# Designing a minibinder for a DUF3846 protein

The target is a DUF3846 domain-containing protein from Methylosinus.

Target sequence: MPSACLTLSGYLIDPAAATIRAVELDPTHFHRTLRRLIGCDDMERVHLDDAHVAYCDSRRTTEPVTGFWTFPARGSRPPIAGRAVIVGNNGASTPGLPLRIFAATITAYRPVIIPDALALARLAELHVTEQYGAFRRQVRIDGFQLEIERHRPLTIDDDGRKLDGPF

Starting binder: SEKEEKIIEAIMEFAKIFREEFPGMSNEEMIAIMVSIARRLVKRMGLSKEEEDRVAARLREKLRKYLSQ

A model of the two together, with the target as the first chain:
């Protein structure tokens, strides 16, 4: 019978999709598994807190940047661009907190371009959901608006499938 | 061109907002993000690849000066 006593898991963040999911890591091909999940050739480790690190693309600042994320325990340290996998502090252990805690704690950000035709609808929706007086910081340019889209909590994306929510 | 100047001004203003929001971001990261959205904006406004590359180059120069202050 195969042994089930050791399971190595990580949490894959996709800030461009505002998702997070649990992933199974192959301890005998650990770095290869991480590279495939992140979609990069070279990785680096980034400190999150005393118990956790994240593996990310070492070239994340030279690619087109479509999303990045923050983690409060990092304080003023730079945001992390692109996909990443959270693991335990020694780099080869399962995270010490449940996935839902990271989903609630991480904020994903996307710089976005919004056509003026859609901006009024978004402003009306914001007034309803943000309880008046809240303003997004925007820059207007020739039929478009530039803004930073924020997402928290992240959507938990089980088994690599998009979650089907009630509609 | 006048459109290129307006795009550069808008992205520089956006960079100021971004820097206030993310004060720990490195200069290299800031430039990569701003140039990335500028290229997307140039394309969305129907400008040419030549104009896109020119805007990107001018933005890198302006952002380096701004961020070095």
């Amino acid at each position: 019978m195969p042994s089930a006593c050791l399971t190595l898991s990580g949490y894959l963040i996709d800030p461009a999709a505002a998702t997070i999911r649990a992933v199974e890591l192959d301890p005998t091909h650990f770095h290869r598994t991480l590279r495939r999940l992140i979609g990069c050739d070279d990785m680096e480790r980034v400190h999150l807190d005393d118990a956790h690190v994240a593996y990310c693309d070492s070239r994340r600042t030279t690619e087109p940047v479509t999303g990045f994320w923050t983690f409060p325990a990092r304080g003023s340290r730079p945001p992390i661009a692109g996909r990443a996998v959270i693991v335990g502090n020694n780099g080869a252990s399962t995270p010490g907190l449940p996935l839902r805690i990271f989903a609630a704690t991480i904020t994903a950000y996307r710089p976005v371009i919004i056509p003026d035709a859609l901006a009024l609808a978004r402003l009306a929706e914001l007034h309803v959901t943000e309880q008046y007086g809240a303003f997004r910081r925007q820059v207007r340019i020739d039929g478009f608006q530039l803004e930073i889209e924020r997402h928290r909590p992240l959507t938990i994306d089980d088994d690599g499938r998009k979650l089907d929510g009630p509609f | 061109s006048e459109k290129e100047e307006k795009i550069i001004e808008a992205i520089m203003e956006f960079a100021k907002i971004f820097r206030e929001e993310f004060p720990g971001m490195s200069n290299e990261e800031m430039i990569a993000i701003m140039v990335s959205i500028a290229r997307r904006l140039v394309k969305r406004m129907g400008l040419s690849k030549e104009e896109e590359d020119r805007v990107a180059a001018r933005l890198r120069e302006k952002l380096r000066k701004y961020l070095s202050q």

All structures and outcomes here are computed predictions, not laboratory measurements.

## Helix 2 and the target loop around Glu63

The first candidate carries Ser36→Thr, and predicted binding is stronger. Serine hydrogen-bonds to the backbone of target Val65. Threonine keeps that bond and also packs against target Pro64 and Val65, so its extra methyl group probably explains the gain. This design becomes the reference, the running best on which candidates are built.

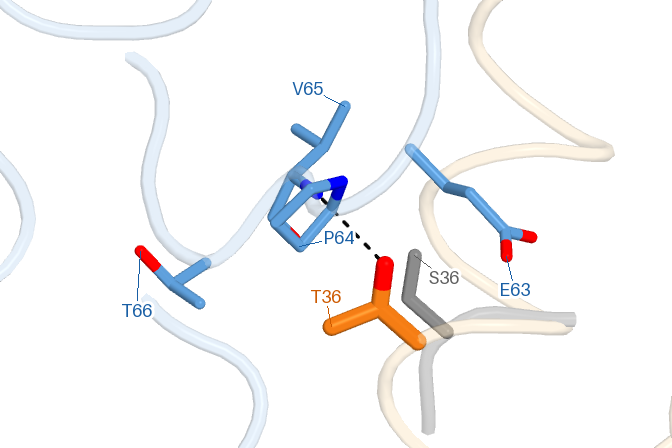
Ser36→Thr beside target Pro64 and Val65, with the old side chain gray, the new one orange and target residues blue. Here and below, any dashes link polar atoms that lie close in one sampled model; the text follows the consensus of the predictions, so the two can differ.

With Val35→His, the modelled interface deteriorates. Valine rests against target Glu63, whereas histidine finds no stable contact, and binder Ala32 and Thr36 also lose packing on the loop. A compact side chain seems to fit better, and valine stays.

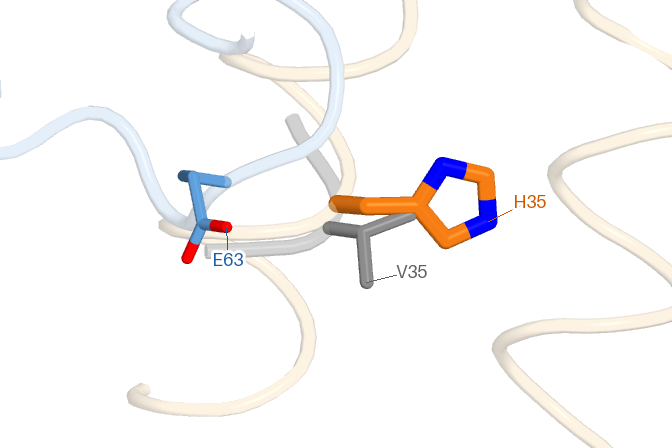
Val35→His near target Glu63.

Ile11→Val/Val35→Asn/Thr36→Gln is expected to be a weaker binder. Position 11 only grazes target Leu146 either way, and glutamine preserves threonine's contacts. Asn35, however, loses target Glu63, while binder Ala32 and Ile33 lose loop packing. Position 35 is again a suspect, though not isolated, and all three mutations are dropped.

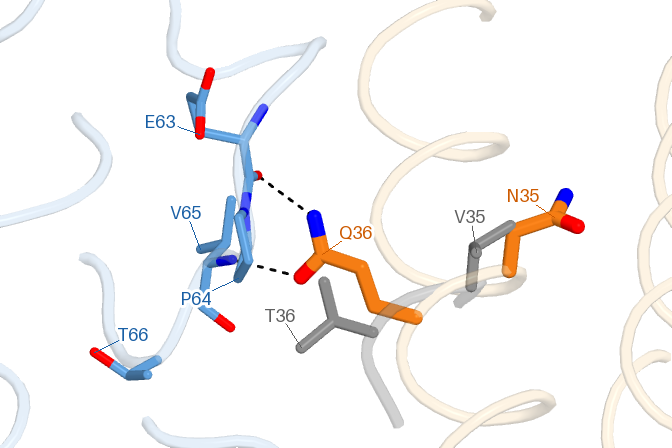
Thr36→Gln and Val35→Asn beside target residues Glu63 through Thr66.

Glu28→Tyr leaves predicted binding about the same. Tyrosine keeps the packing on target Thr61 and adds packing and a hydrogen bond with Thr62, but binder Ala32 loses target Val65. These effects may cancel, and the reference stands.

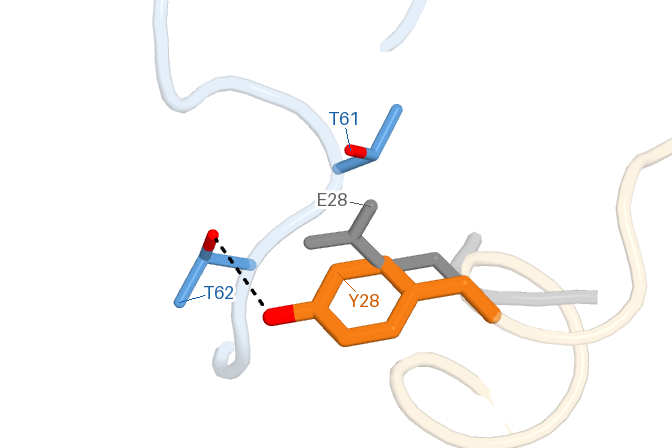
Glu28→Tyr with target Thr61 and Thr62.

After Arg39→His, the modelled interface is essentially as good as before. Arginine forms a salt bridge with target Glu63, which histidine hardly reaches. Arginine is retained, but its bridge appears dispensable, as ion pairs often are when water competes for the charges.

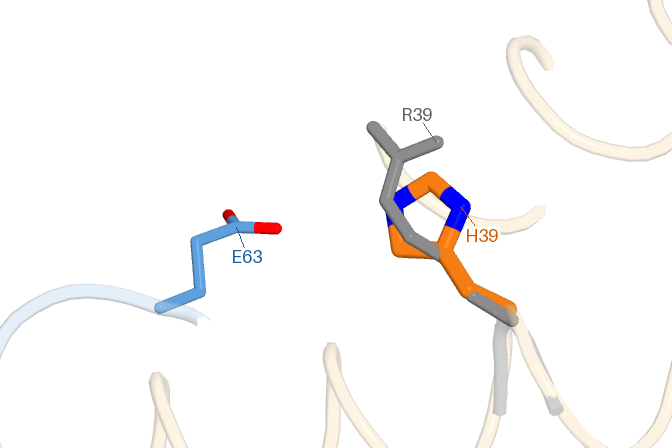
Arg39→His opposite target Glu63.

## The start of helix 1

For Lys3→Gly/Lys6→Ile/Ile7→Trp, predicted binding is much weaker. Position 3 has no steady contact before or after. Ile6 packs on target Arg122 and Ile141, improving on lysine's glancing contacts, but Trp7 gives up isoleucine's light touch on Ile141, and binder Leu41 loses that residue too. Glycine may destabilize the helix, or tryptophan may disturb its packing. The set is discarded.

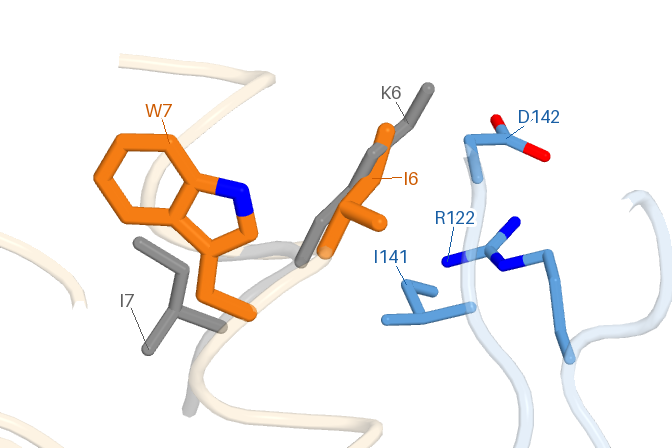
Lys6→Ile and Ile7→Trp near target Arg122, Ile141 and Asp142.

## Helix 2 around Ala32

The modelled interface deteriorates sharply with Ala32→Tyr/Val35→Arg/Arg40→Met. Alanine lies against target Glu63 and Val65; tyrosine keeps Val65 and hydrogen-bonds to the Glu63 backbone. Met40 packs on target Ile113, which arginine only brushed. Yet Arg35 loses valine's contact, and binder Thr36 loses its hydrogen bond. The larger residues may displace the loop, and none is kept.

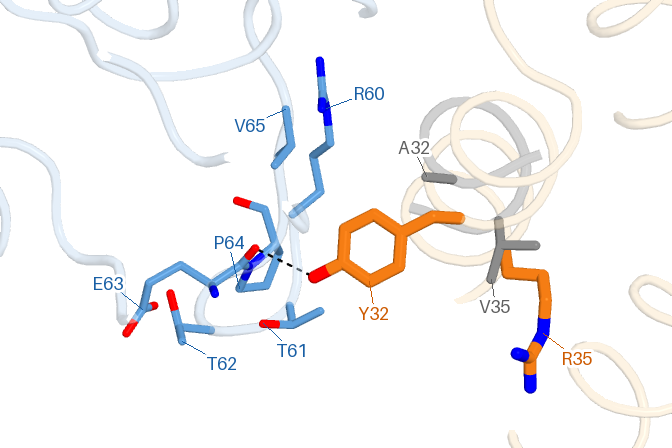
Ala32→Tyr and Val35→Arg along target residues Arg60 through Val65.

Ala32→Leu alone gives a candidate expected to bind more weakly. Leucine keeps target Glu63 but loses Val65. Binder Val35 loses its packing, and Thr36 again loses its hydrogen bond. Alanine, which stays, probably lets the helix sit close to the loop.

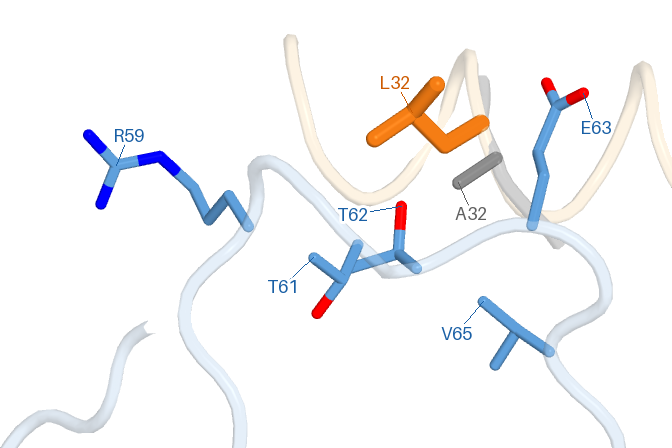
Ala32→Leu beside target Glu63 and Val65.

## Helix 1 and the connecting loop

Predicted binding is far weaker for Lys6→Glu/Ile7→Leu/Phe22→Asn. No reliable bound arrangement emerges, so the new contacts are unknown. In the reference, positions 6 and 7 only skim the target, while Phe22 nestles against target Phe68, Tyr109 and Ile148. Replacing that ring with a small polar group is the likeliest cause, though it is not tested alone. The candidate is set aside.

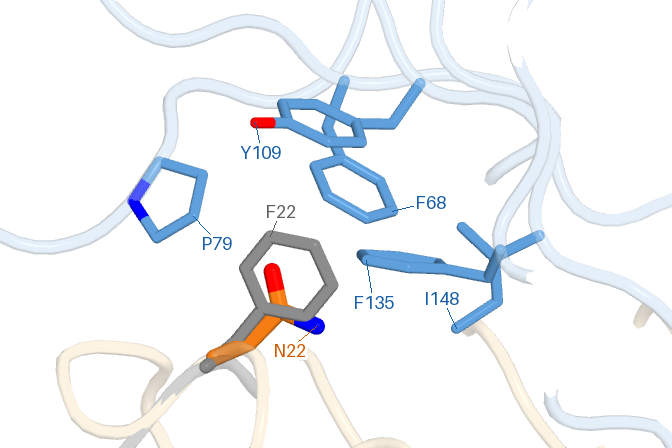
Phe22→Asn, laid onto the reference's pose, near target Phe68, Tyr109 and Ile148.

Lys6→Ile by itself makes little difference to predicted binding, and it is not adopted. Isoleucine again packs on target Arg122 and Ile141, without evident benefit. This suggests that the earlier deterioration involved Gly3, Trp7 or the combination.

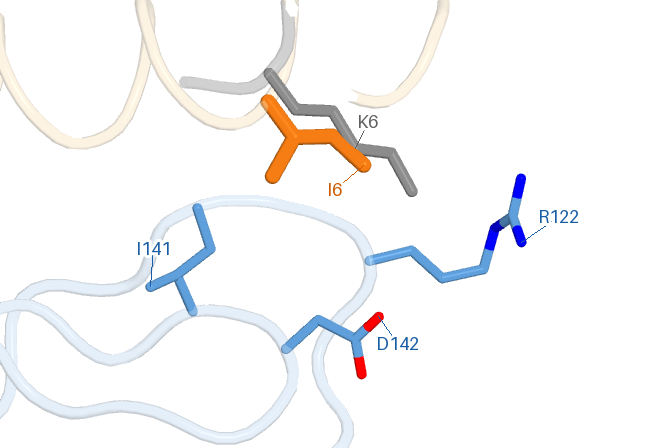
Lys6→Ile with target Arg122, Ile141 and Asp142.

## The target's strands and neighboring loops

Arg39→Tyr/Leu41→Val/Arg60→Tyr is expected to be a much weaker binder. Both binder arginines lose their salt bridges to target Glu63, and neither tyrosine makes a lasting contact. Leu41 spans target Ile113, Ile141 and Phe144, whereas the shorter valine reaches only Ile113. Since losing the Arg39 bridge was tolerated earlier, the lost hydrophobic packing or the loss of both bridges may matter more. The reference is unchanged.

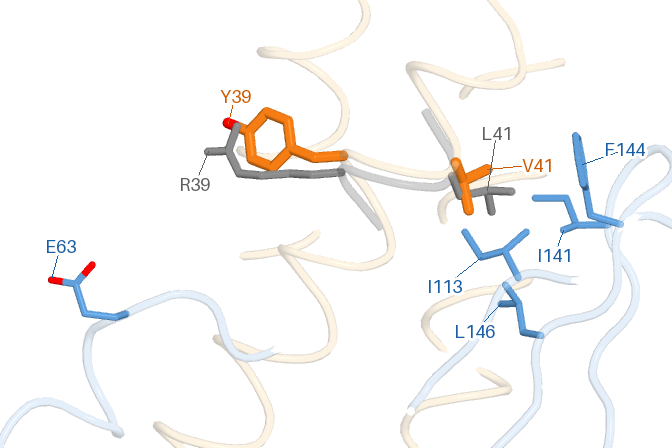
Leu41→Val and Arg39→Tyr with target Glu63, Ile113, Ile141 and Phe144.

With Gly24→Asn/Ile37→Val/Arg40→Glu, the modelled interface improves. Where glycine barely met the target, Asn24 packs on target Ser76 and hydrogen-bonds to its backbone. Val37 keeps target Pro111 and Ile113 but releases Val112. Glu40 packs on target Ile113 and Phe167, presumably through its methylene groups, and binder Arg44 gains a hydrogen bond to the Ile113 backbone. No mutation can be credited alone, and all three enter the new reference.

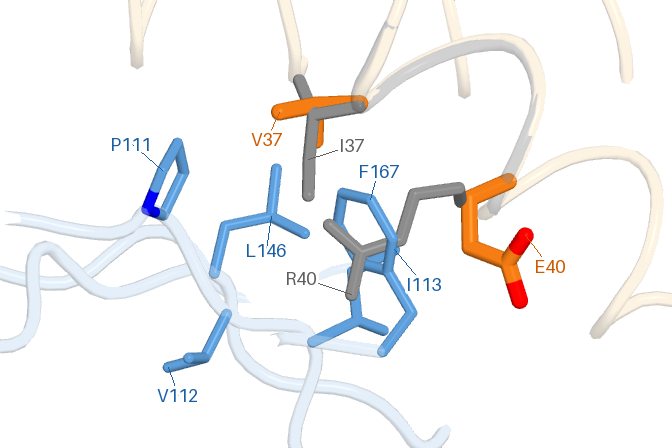
Ile37→Val and Arg40→Glu among target Pro111, Val112, Ile113 and Phe167.

Lys6→Met/Glu20→Gln/Glu29→Phe has about the same predicted binding as this reference. Met6 packs on target Ile141, and Phe29 adds target Phe68 and Pro79 to glutamate's contacts with Thr61 and Ala81. Uncharged Gln20 loses the salt bridge to target Arg137. Gains may offset losses, or each may matter little. None is carried forward.

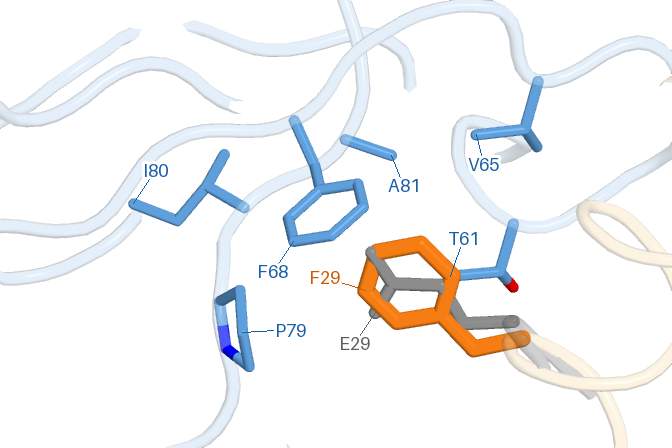
Glu29→Phe near target Thr61, Phe68, Pro79 and Ala81.

## Helix 2 from Glu28 to Glu40

The charge reversal Glu28→Lys leaves the modelled interface neither better nor worse. In the current reference, glutamate hydrogen-bonds to target Thr61, which lysine scarcely touches. As with tyrosine, the position appears tolerant, and glutamate remains.

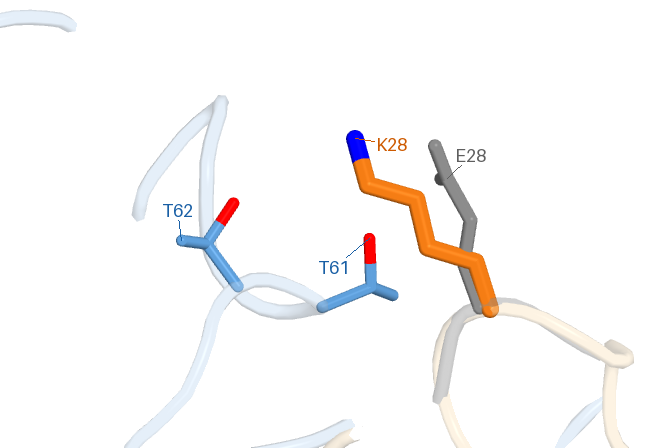
Glu28→Lys beside target Thr61 and Thr62.

Predicted binding weakens with Ala32→Asn/Thr36→Gln/Glu40→Arg. Asn32 trades packing on target Glu63 and Val65 for a hydrogen bond to the Thr61 backbone. Gln36 keeps its bond to target Val65 but loses Phe167, and Arg40 gives up glutamate's packing on target Ile113 and Phe167. A looser fit along the helix is plausible, though the blame cannot be divided. These mutations are not kept.

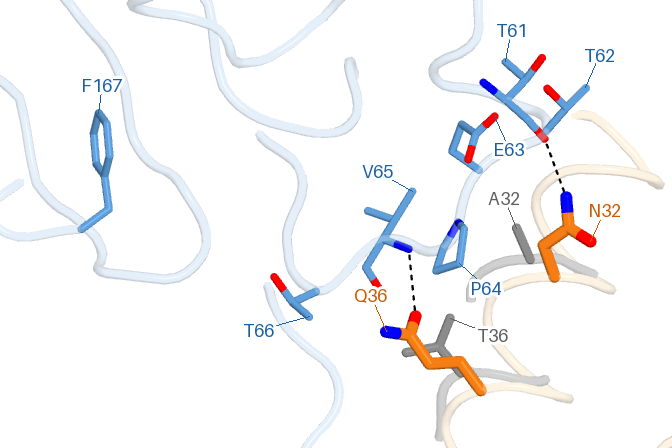
Thr36→Gln and Ala32→Asn with target Thr61, Glu63, Val65 and Phe167.

## The middle of helix 1

Phe14→Arg is expected to bind about as well as the reference. Phenylalanine contacts target Pro111, Val139, Leu146, Glu147 and Ile148. Arginine loses Pro111 and Glu147 but keeps the others and hydrogen-bonds to the Leu146 backbone. Its long aliphatic stem, helped by that bond, may substitute for the ring. Phenylalanine is retained.

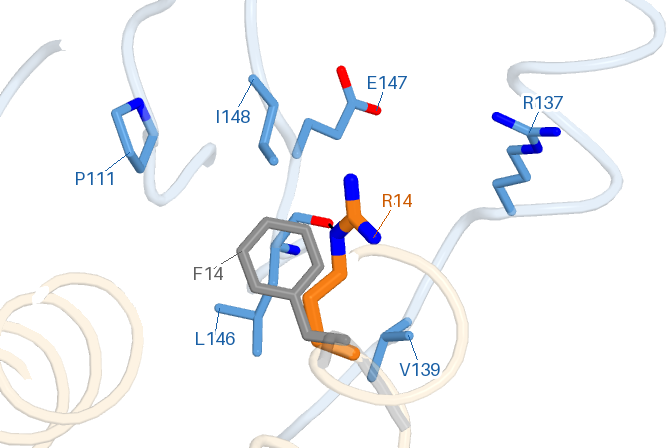
Phe14→Arg among target Pro111, Val139, Leu146, Glu147 and Ile148.

## The whole interface

The best design carries Gly24→Asn/Ser36→Thr/Ile37→Val/Arg40→Glu, and its predicted binding is much stronger than the starting binder's, with a confidently modelled interface.

Final binder: SEKEEKIIEAIMEFAKIFREEFPNMSNEEMIAIMVTVARELVKRMGLSKEEEDRVAARLREKLRKYLSQ

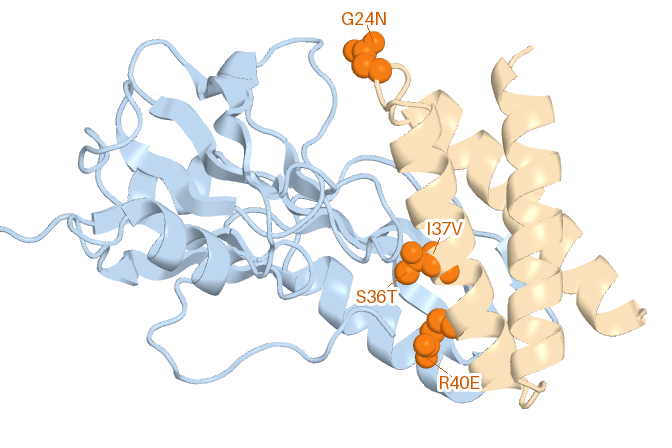
The final complex, with the target pale blue, the binder pale orange and side chains that differ from the start as orange spheres.

The predictions favor a close fit against the target loop from Glu63 to Val65: small binder Ala32, compact Val35, and Thr36 combining a backbone hydrogen bond with packing. Every candidate that replaces Ala32 or Val35 has weaker predicted binding.

The target's strands appear to want hydrophobic cover. Binder Phe18 and Phe22 lie on target Phe68 and Ile148, while binder Leu41 reaches target Ile113, Ile141 and Phe144. The evidence for keeping Phe22 and Leu41 comes only from combined mutations. Polar Asn24, smaller Val37 and acidic Glu40 are likewise favored as a set.

Binder positions 6, 14, 28 and 39 tolerate the single substitutions tried, and extra contacts at 6 and 28 bring no predicted gain. The models argue for caution in crowding the target loop, shrinking the hydrophobic anchors, removing both salt bridges to target Glu63, or placing glycine and tryptophan early in helix 1.